Client: How does a binder cover a surface where greasy and charged side chains sit side by side? That is the problem at this site on a bacterial TfoX C-terminal domain-containing protein.

Consultant: It has to bury the nonpolar groups while leaving the polar ones with partners or water. The site is mostly helical, with isoleucine, methionine and alanine among arginines and asparagines. All the structures and changes in binding here come from prediction, not measurement.

Client: The binder is a nanobody, and I number each chain sequentially, without an antibody numbering scheme.

The target sequence is: MSASTIQPFPEREREALLGIDNVGPAMVGFVEMLGIHGMSDLARADAAILRMRINAHLGEPRLNTMGEDALKAMIATARTYLNDQG

The starting nanobody is: QVQLQESGGGLVQAGGSLRLSCAASGRTISSDIIGWFRKAPGKEREFVAAIASSSRIPYYADSVKGRFAFSRDNAKNTVYLQMNSLKPEDTAVYYCVAESDEYDEDRGWVATLYWGQGTQVTVSS

Backbone model:
Amino acid sequence: MSASTIQPFPEREREALLGIDNVGPAMVGFVEMLGIHGMSDLARADAAILRMRINAHLGEPRLNTMGEDALKAMIATARTYLNDQG
Amino acid sequence: QVQLQESGGGLVQAGGSLRLSCAASGRTISSDIIGWFRKAPGKEREFVAAIASSSRIPYYADSVKGRFAFSRDNAKNTVYLQMNSLKPEDTAVYYCVAESDEYDEDRGWVATLYWGQGTQVTVSS
């Protein structure tokens, strides 16, 4: 995926994701590489499948079970974020 | 440890259908995350569809949603991708992939990806 096709999460959404203890800019970036840059799309994702897509995209095993747990937390945060909005 | 063999590719006119198969040997893949990716010339490899062992619900790339259907036959250790309403932009080599956690002596549990050899799908306009 080229840099010209990667879109970031909106700043408020990015800040919510970075508030998760085991989620840093690298994890948010991995999700953005897949073309997921909004809480609505993230909330509909599956953590195991995101893990496969990230590992396949990078061509090496970057994410293990701990990485998958971080993705689960990101998805849960996305769902809470959407529910808290009107 | 696992070998994946894709089949079912070919040349088809736009609007047509193909069914891809991915047969696994060496071990069962019922506990793996199983997926399909595709690679077109001049493009990066693209996610198409996958199913996690626990959910039984397939996930699809937006570009194929509603046109492609993923299925799994655990008794045959095989997964399928039914591709309908094919478009020229679906032209690619389609790869089956299996992902599982495996123990590495130096690194502990790591994801390991096993790729098939690919099958060519060509959709003419």
């Amino acid at each position: 995926m080229s840099a010209s096709t990667i879109q970031p999460f909106p700043e408020r959404e990015r800040e919510a994701l970075l508030g998760i203890d085991n989620v840093g800019p690298a994890m948010v970036g991995f999700v953005e590489m897949l073309g997921i840059h909004g809480m609505s799309d993230l909330a509909r994702a599956d953590a195991a499948i995101l893990r496969m897509r990230i590992n396949a995209h990078l061509g090496e095993p970057r994410l293990n079970t701990m990485g998958e747990d971080a993705l689960k937390a990101m998805i849960a945060t996305a769902r809470t974020y959407l529910n808290d909005q009107g | 440890q696992v070998q994946l063999q894709e089949s079912g590719g070919g040349l088809v006119q736009a609007g047509g259908s193909l069914r891809l198969s991915c047969a696994a040997s060496g071990r069962t893949i019922s506990s793996d995350i199983i997926g399909w990716f595709r690679k077109a010339p001049g493009k990066e490899r693209e996610f198409v569809a996958a199913i996690a062992s626990s959910s039984r619900i397939p996930y699809y790339a937006d570009s194929v949603k509603g046109r492609f259907a993923f299925s799994r036959d655990n008794a045959k250790n095989t997964v399928y991708l039914q591709m309908n309403s094919l478009k020229p932009e679906d032209t690619a080599v389609y790869y089956c992939v299996a992902e599982s956690d495996e123990y590495d002596e130096d690194r502990g549990w790591v994801a390991t990806l096993y790729w098939g050899q690919g099958t060519q799908v060509t959709v003419s306009s």

How do they meet?

Consultant: The binder's I33, F37 and V97 gather around target M52, while its F47, A50 and Y59 cover target I49. In CDR3, E99 and D101 form salt bridges with target R51. Binder L113 and W115 rest against target A56.

Client: Take A to I at position 50, in the binder's CDR2.

Consultant: Predicted affinity falls sharply. The alanine lies against target I49, but with isoleucine the nanobody has no reliable placement. A nonpolar neighbor invites a nonpolar partner, yet there is probably too little room for this one. The starting design remains the incumbent, the best so far.

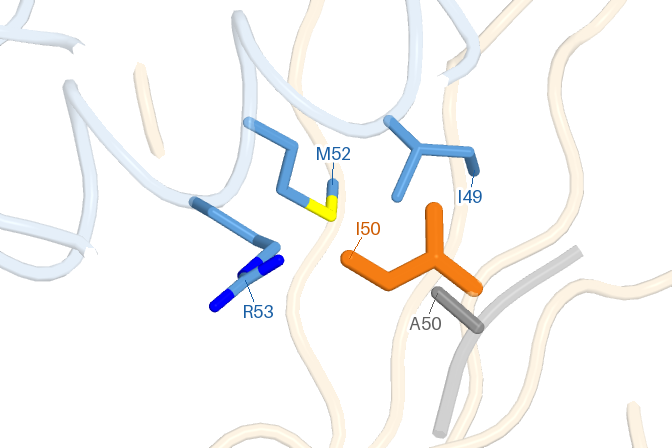
A to I at binder position 50 near target I49, M52 and R53, with the old side chain gray, the new one orange and target residues blue. These views use one predicted model apiece and draw its polar contacts as dashes; the description keeps to bonds found in a majority of the models.

Client: What about G to D at position 35, in CDR1?

Consultant: That variant is expected to be a much weaker binder. The glycine only grazes target M52, and aspartate leaves the binding arrangement uncertain. I infer that a side chain is hard to fit there, and burying a charge beside methionine could add to the cost.

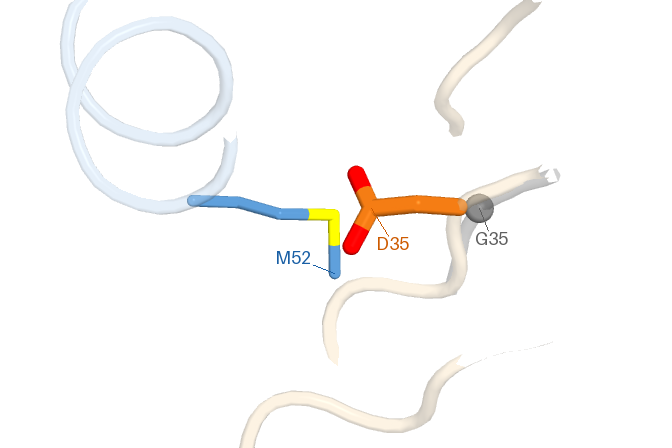
G to D at position 35 beside target M52, with the variant laid onto the earlier design's pose.

Client: And A to F at position 50?

Consultant: It is expected to reduce affinity greatly. Where alanine touches target I49, phenylalanine yields no trustworthy complex. Its rigid ring likely needs more space than is available.

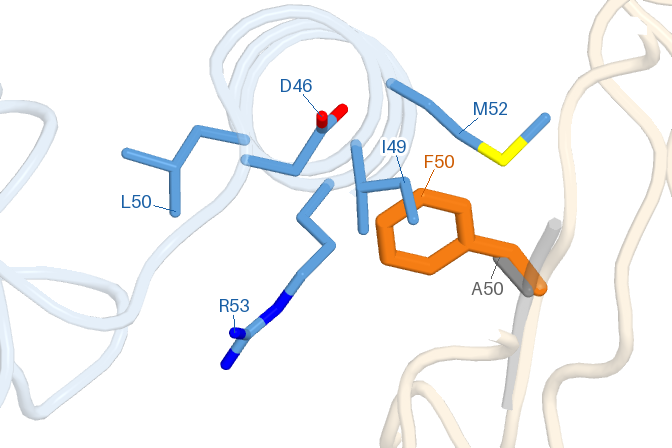
A to F at position 50, superimposed on the earlier pose, with target D46, I49, L50, M52 and R53.

Client: How does A to S at position 52 fare, in CDR2?

Consultant: Predicted affinity rises, and this variant becomes the incumbent. Serine, like alanine, just brushes target D46, A48 and I49, while binder I33 gains contact with target R51. A small hydroxyl may suit this partly polar edge, but it makes no evident hydrogen bond to the target, so the contacts leave the gain largely unexplained.

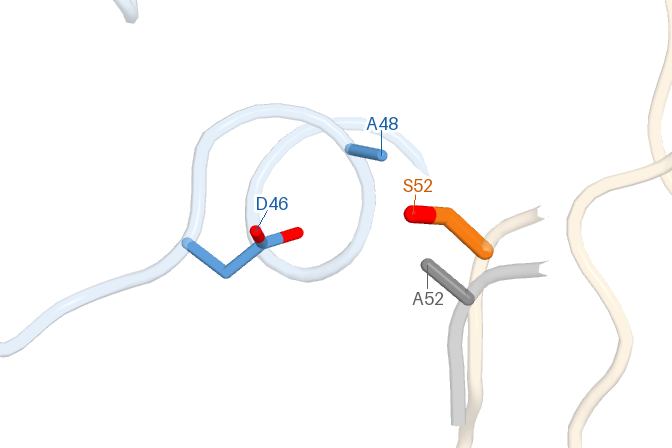
A to S at binder position 52, with target D46 and A48.

Client: With that serine in place, what does L to F at position 113 do?

Consultant: Expected affinity is about the same. This CDR3 leucine lies against target N55, A56 and P61; phenylalanine keeps those and also reaches M52. The spot seems to accept either hydrophobic shape without rewarding the extra contact, so leucine stays.

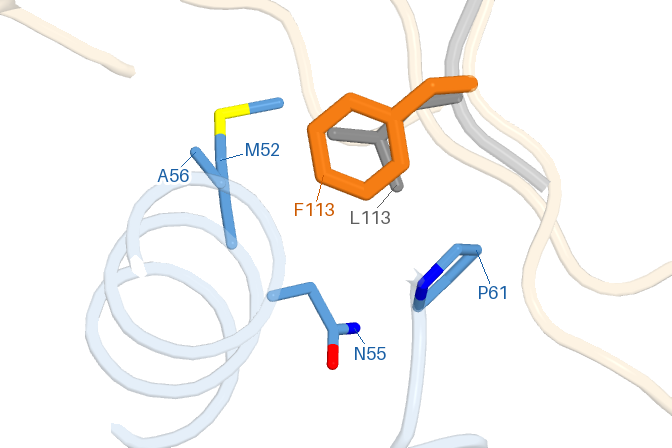
L to F at position 113 among target M52, N55, A56 and P61.

Client: Consider I to F at position 33, in CDR1.

Consultant: A far weaker binder is expected. Isoleucine nestles against target A48, R51 and M52, whereas the phenylalanine variant cannot be placed with confidence. Both are hydrophobic, which suggests that shape matters: a long, flat ring may not fit where a compact branched chain does.

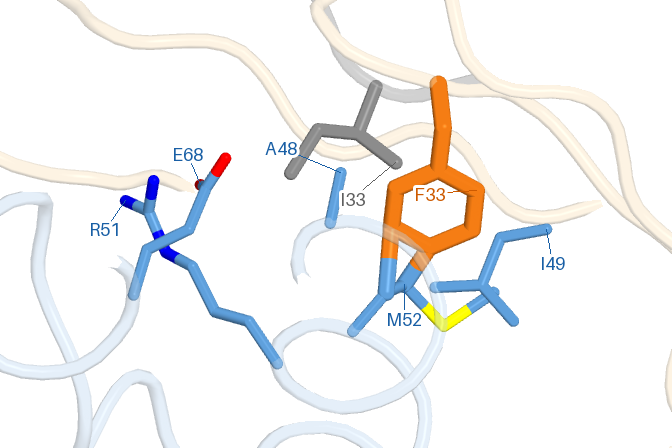
I to F at position 33, with target A48, I49, R51, M52 and E68.

Client: What comes of E to D at position 99, in CDR3?

Consultant: The substitution is expected to enhance affinity, and it joins S52 in the incumbent. Aspartate keeps the salt bridge to target R51, the hydrogen bond to N55 and the packing against R51 and M52. Packing against N55 goes, and binder A50 eases away from target I49. Being one methylene shorter, aspartate may hold the same polar partners with less flexibility to surrender.

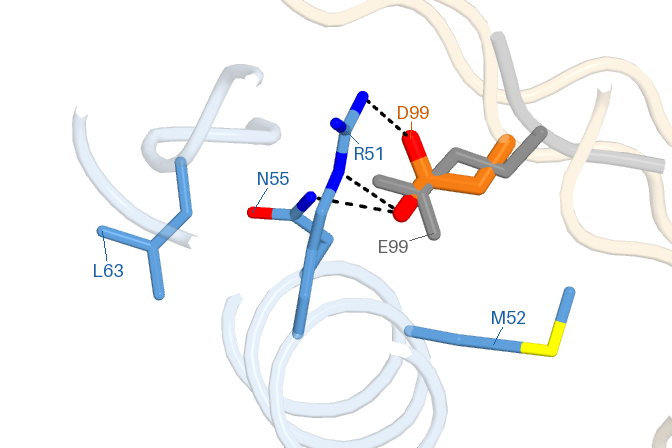
E to D at position 99, with target R51, M52, N55 and L63.

Client: And the opposite exchange nearby, D to E at position 101?

Consultant: Here predicted affinity falls. Glutamate preserves the contacts with target N64 and T65, including the hydrogen bonds to T65, but loses the salt bridge to R51. Binder D99 also stops nestling against that arginine. The longer chain apparently puts the same charge in a less useful place, so D101 is kept.

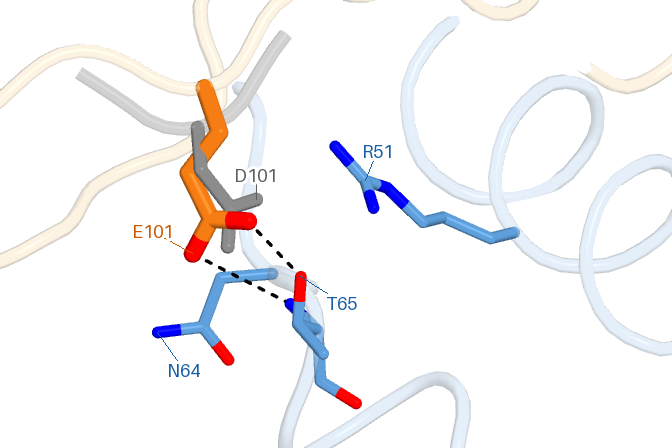
D to E at position 101, with target R51, N64 and T65.

Client: Between those acids, what about S to G at position 100?

Consultant: Predicted affinity hardly moves. Serine only skims target R51, while glycine makes a backbone hydrogen bond to it; meanwhile binder L113 loses contact with target A56. Gain and loss may offset each other, and the incumbent keeps its serine.

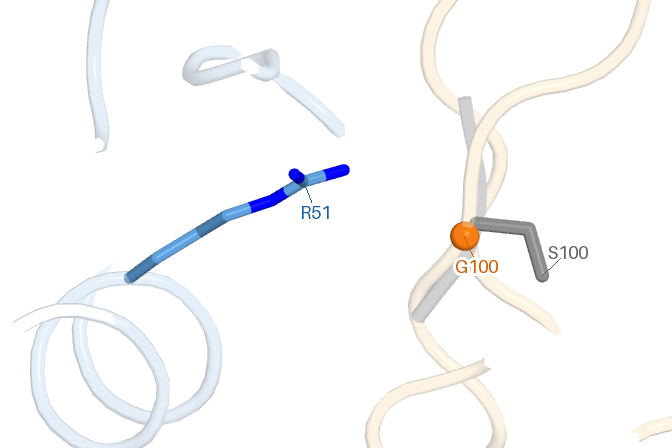
S to G at position 100 beside target R51.

Client: Then S to D at position 100?

Consultant: That is expected to reduce affinity. The aspartate stays at the fringe of target R51, as serine does, and forms no salt bridge, while binder D99 loses its packing against the arginine. Another negative charge between D99 and D101 may repel them and unsettle the loop.

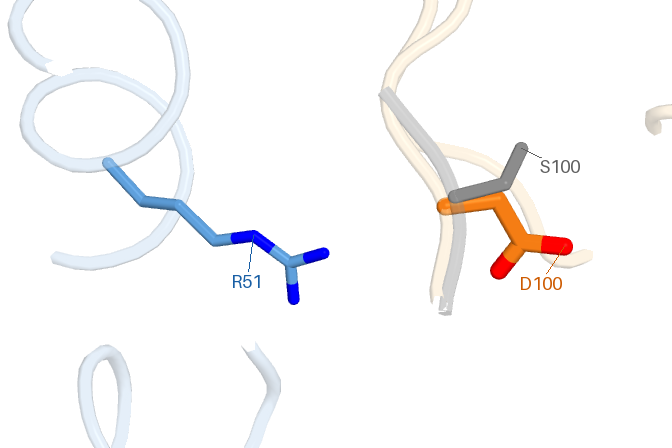
S to D at position 100, with target R51.

Client: What happens with S to V at position 52?

Consultant: The variant is expected to be a weaker binder. Serine's light touch on target D46, A48 and I49 gives way to firmer contact with A48. Closer is not necessarily better: a branched, nonpolar group may be awkward at this edge.

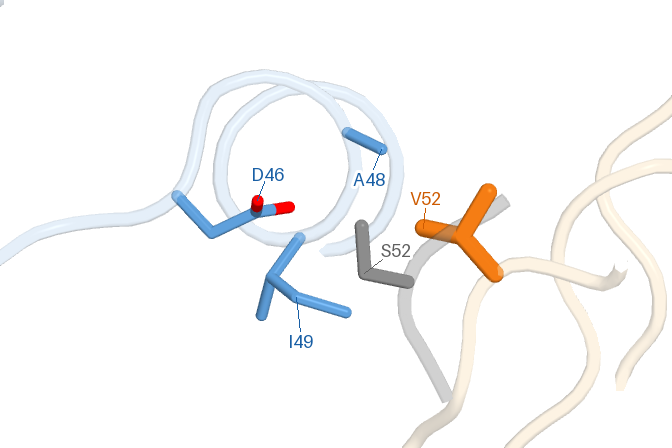
S to V at binder position 52, with target D46, A48 and I49.

Client: How about G to H at position 35?

Consultant: Predicted affinity drops steeply. Glycine's faint contact with target M52 is replaced by no dependable binding arrangement. Since largely neutral histidine fares as poorly as aspartate, lack of space is a likelier shared cause than charge.

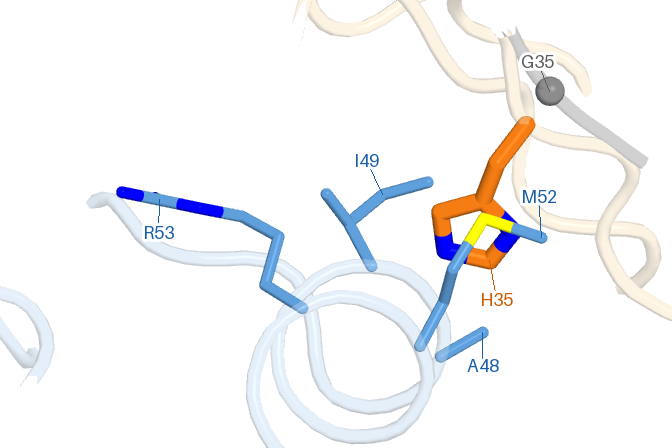
G to H at position 35, overlaid on the earlier pose, with target A48, I49, M52 and R53.

Client: And A to Y at position 50?

Consultant: It is expected to be a much weaker binder. In the incumbent, alanine only just reaches target I49 and M52, yet tyrosine gives no credible placement. That light contact apparently does not signal a cavity big enough for a ring.

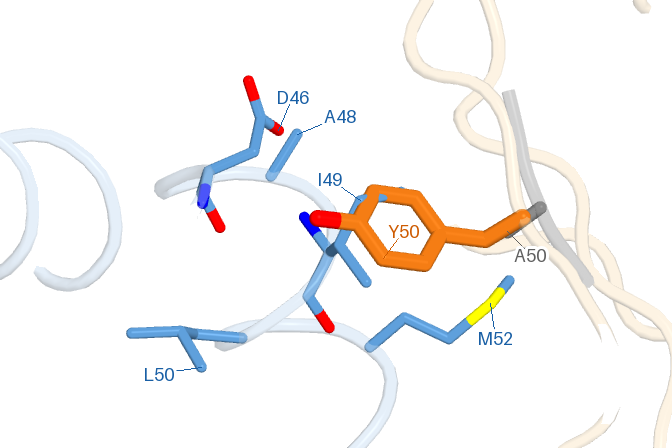
A to Y at position 50, set onto the earlier pose, with target D46, A48, I49, L50 and M52.

Client: What is the forecast for S to L at position 52?

Consultant: A large fall in predicted affinity. Leucine presses against target D46, A48 and I49, which serine merely brushes. Elsewhere, binder D99 loses packing with target R51, and binder D101 with target N64. The bulk may shift the nanobody at CDR3's expense, consistent with valine's milder penalty.

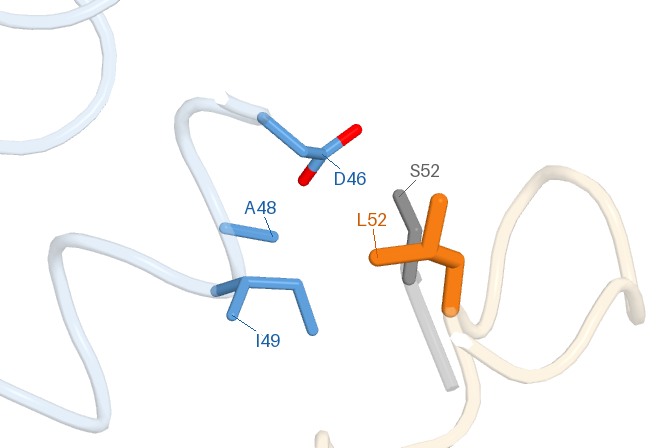
S to L at binder position 52 against target D46, A48 and I49.

Client: Take T to Y at position 112, in CDR3.

Consultant: Expected affinity is essentially unchanged. Either residue makes only glancing contact with target P61, so the ring finds little to cover. Binder D101 loses hydrogen bonding to target T65 in part, and binder L113 leaves target A56, with no evident net cost. Threonine stays.

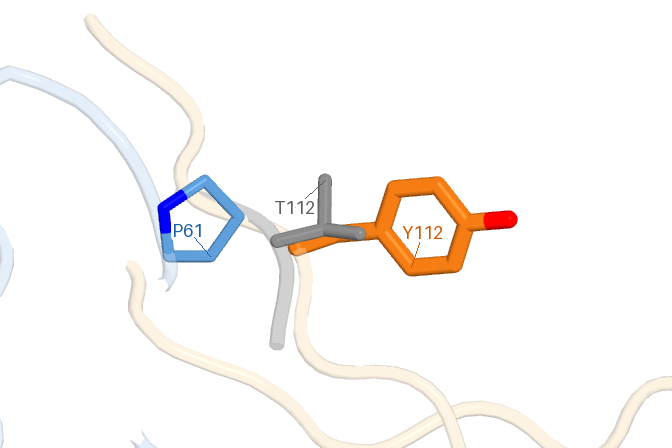
T to Y at position 112 near target P61.

Client: What about A to V at position 50?

Consultant: That substitution is expected to reduce affinity severely. Valine sits more firmly than alanine against target I49 and M52, but binder F47 loses target I49 and binder Y59 loses target D46. It seems to act as a wedge, lifting its aromatic neighbors away. Crowding would account for all the substitutions tried here.

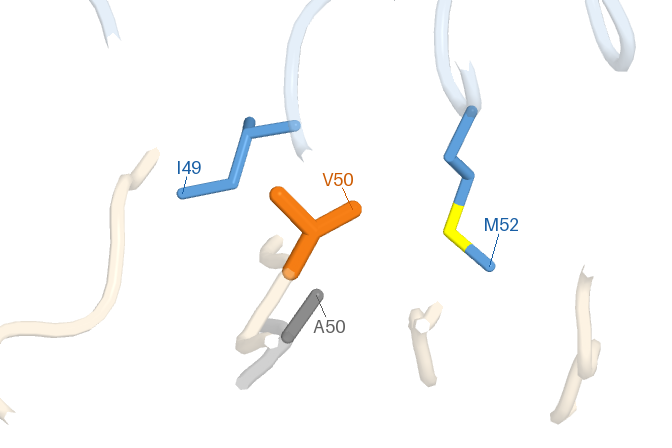
A to V at position 50, with target I49 and M52.

Client: And S to T at position 54, in CDR2?

Consultant: Predicted affinity stays about level. Neither residue touches the target consistently, so the added methyl presumably has little to act on. The incumbent is retained.

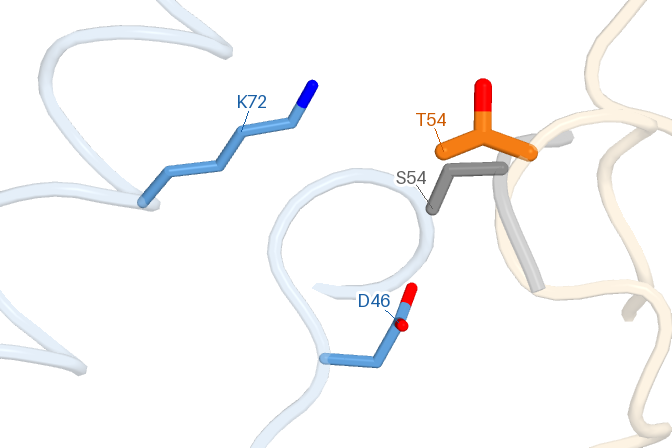
S to T at position 54, with target D46 and K72.

Client: Which design comes out best overall?

Consultant: The one combining A to S at position 52 with E to D at position 99. It is expected to be a much stronger binder than the starting nanobody, although confidence in its modelled interface is only moderate.

Its sequence is: QVQLQESGGGLVQAGGSLRLSCAASGRTISSDIIGWFRKAPGKEREFVAAISSSSRIPYYADSVKGRFAFSRDNAKNTVYLQMNSLKPEDTAVYYCVADSDEYDEDRGWVATLYWGQGTQVTVSS

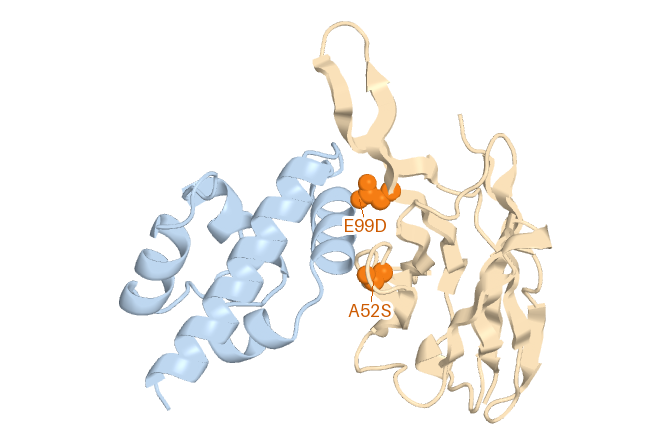
The whole final complex, with the target pale blue, the binder pale orange and the side chains that differ from the start as orange spheres.

Client: So what does this target want from a binder?

Consultant: The predictions favor a close-fitting hydrophobic cover with precisely placed acids beside it. Binder I33, F37 and V97 surround target M52, and the aromatic F47 and Y59 cover target I49. Binder L113 and W115 meet target A56, with phenylalanine also tolerated at 113. Short acids are preferred at binder positions 99 and 101, where both pair with target R51 and hydrogen-bond to target N55 and T65, respectively. At the edges, binder R45 hydrogen-bonds to the backbone of target A56, and the backbone of binder W109 to target N64.

They also favor keeping the binder small where space looks tight: glycine at 35, alanine at 50 and serine at 52. Positions 54 and 112 appear indifferent to the substitutions tried. The things to avoid are added bulk at 35, 50 or 52, a phenylalanine ring at 33, a longer acid at 101 and an extra acid at 100.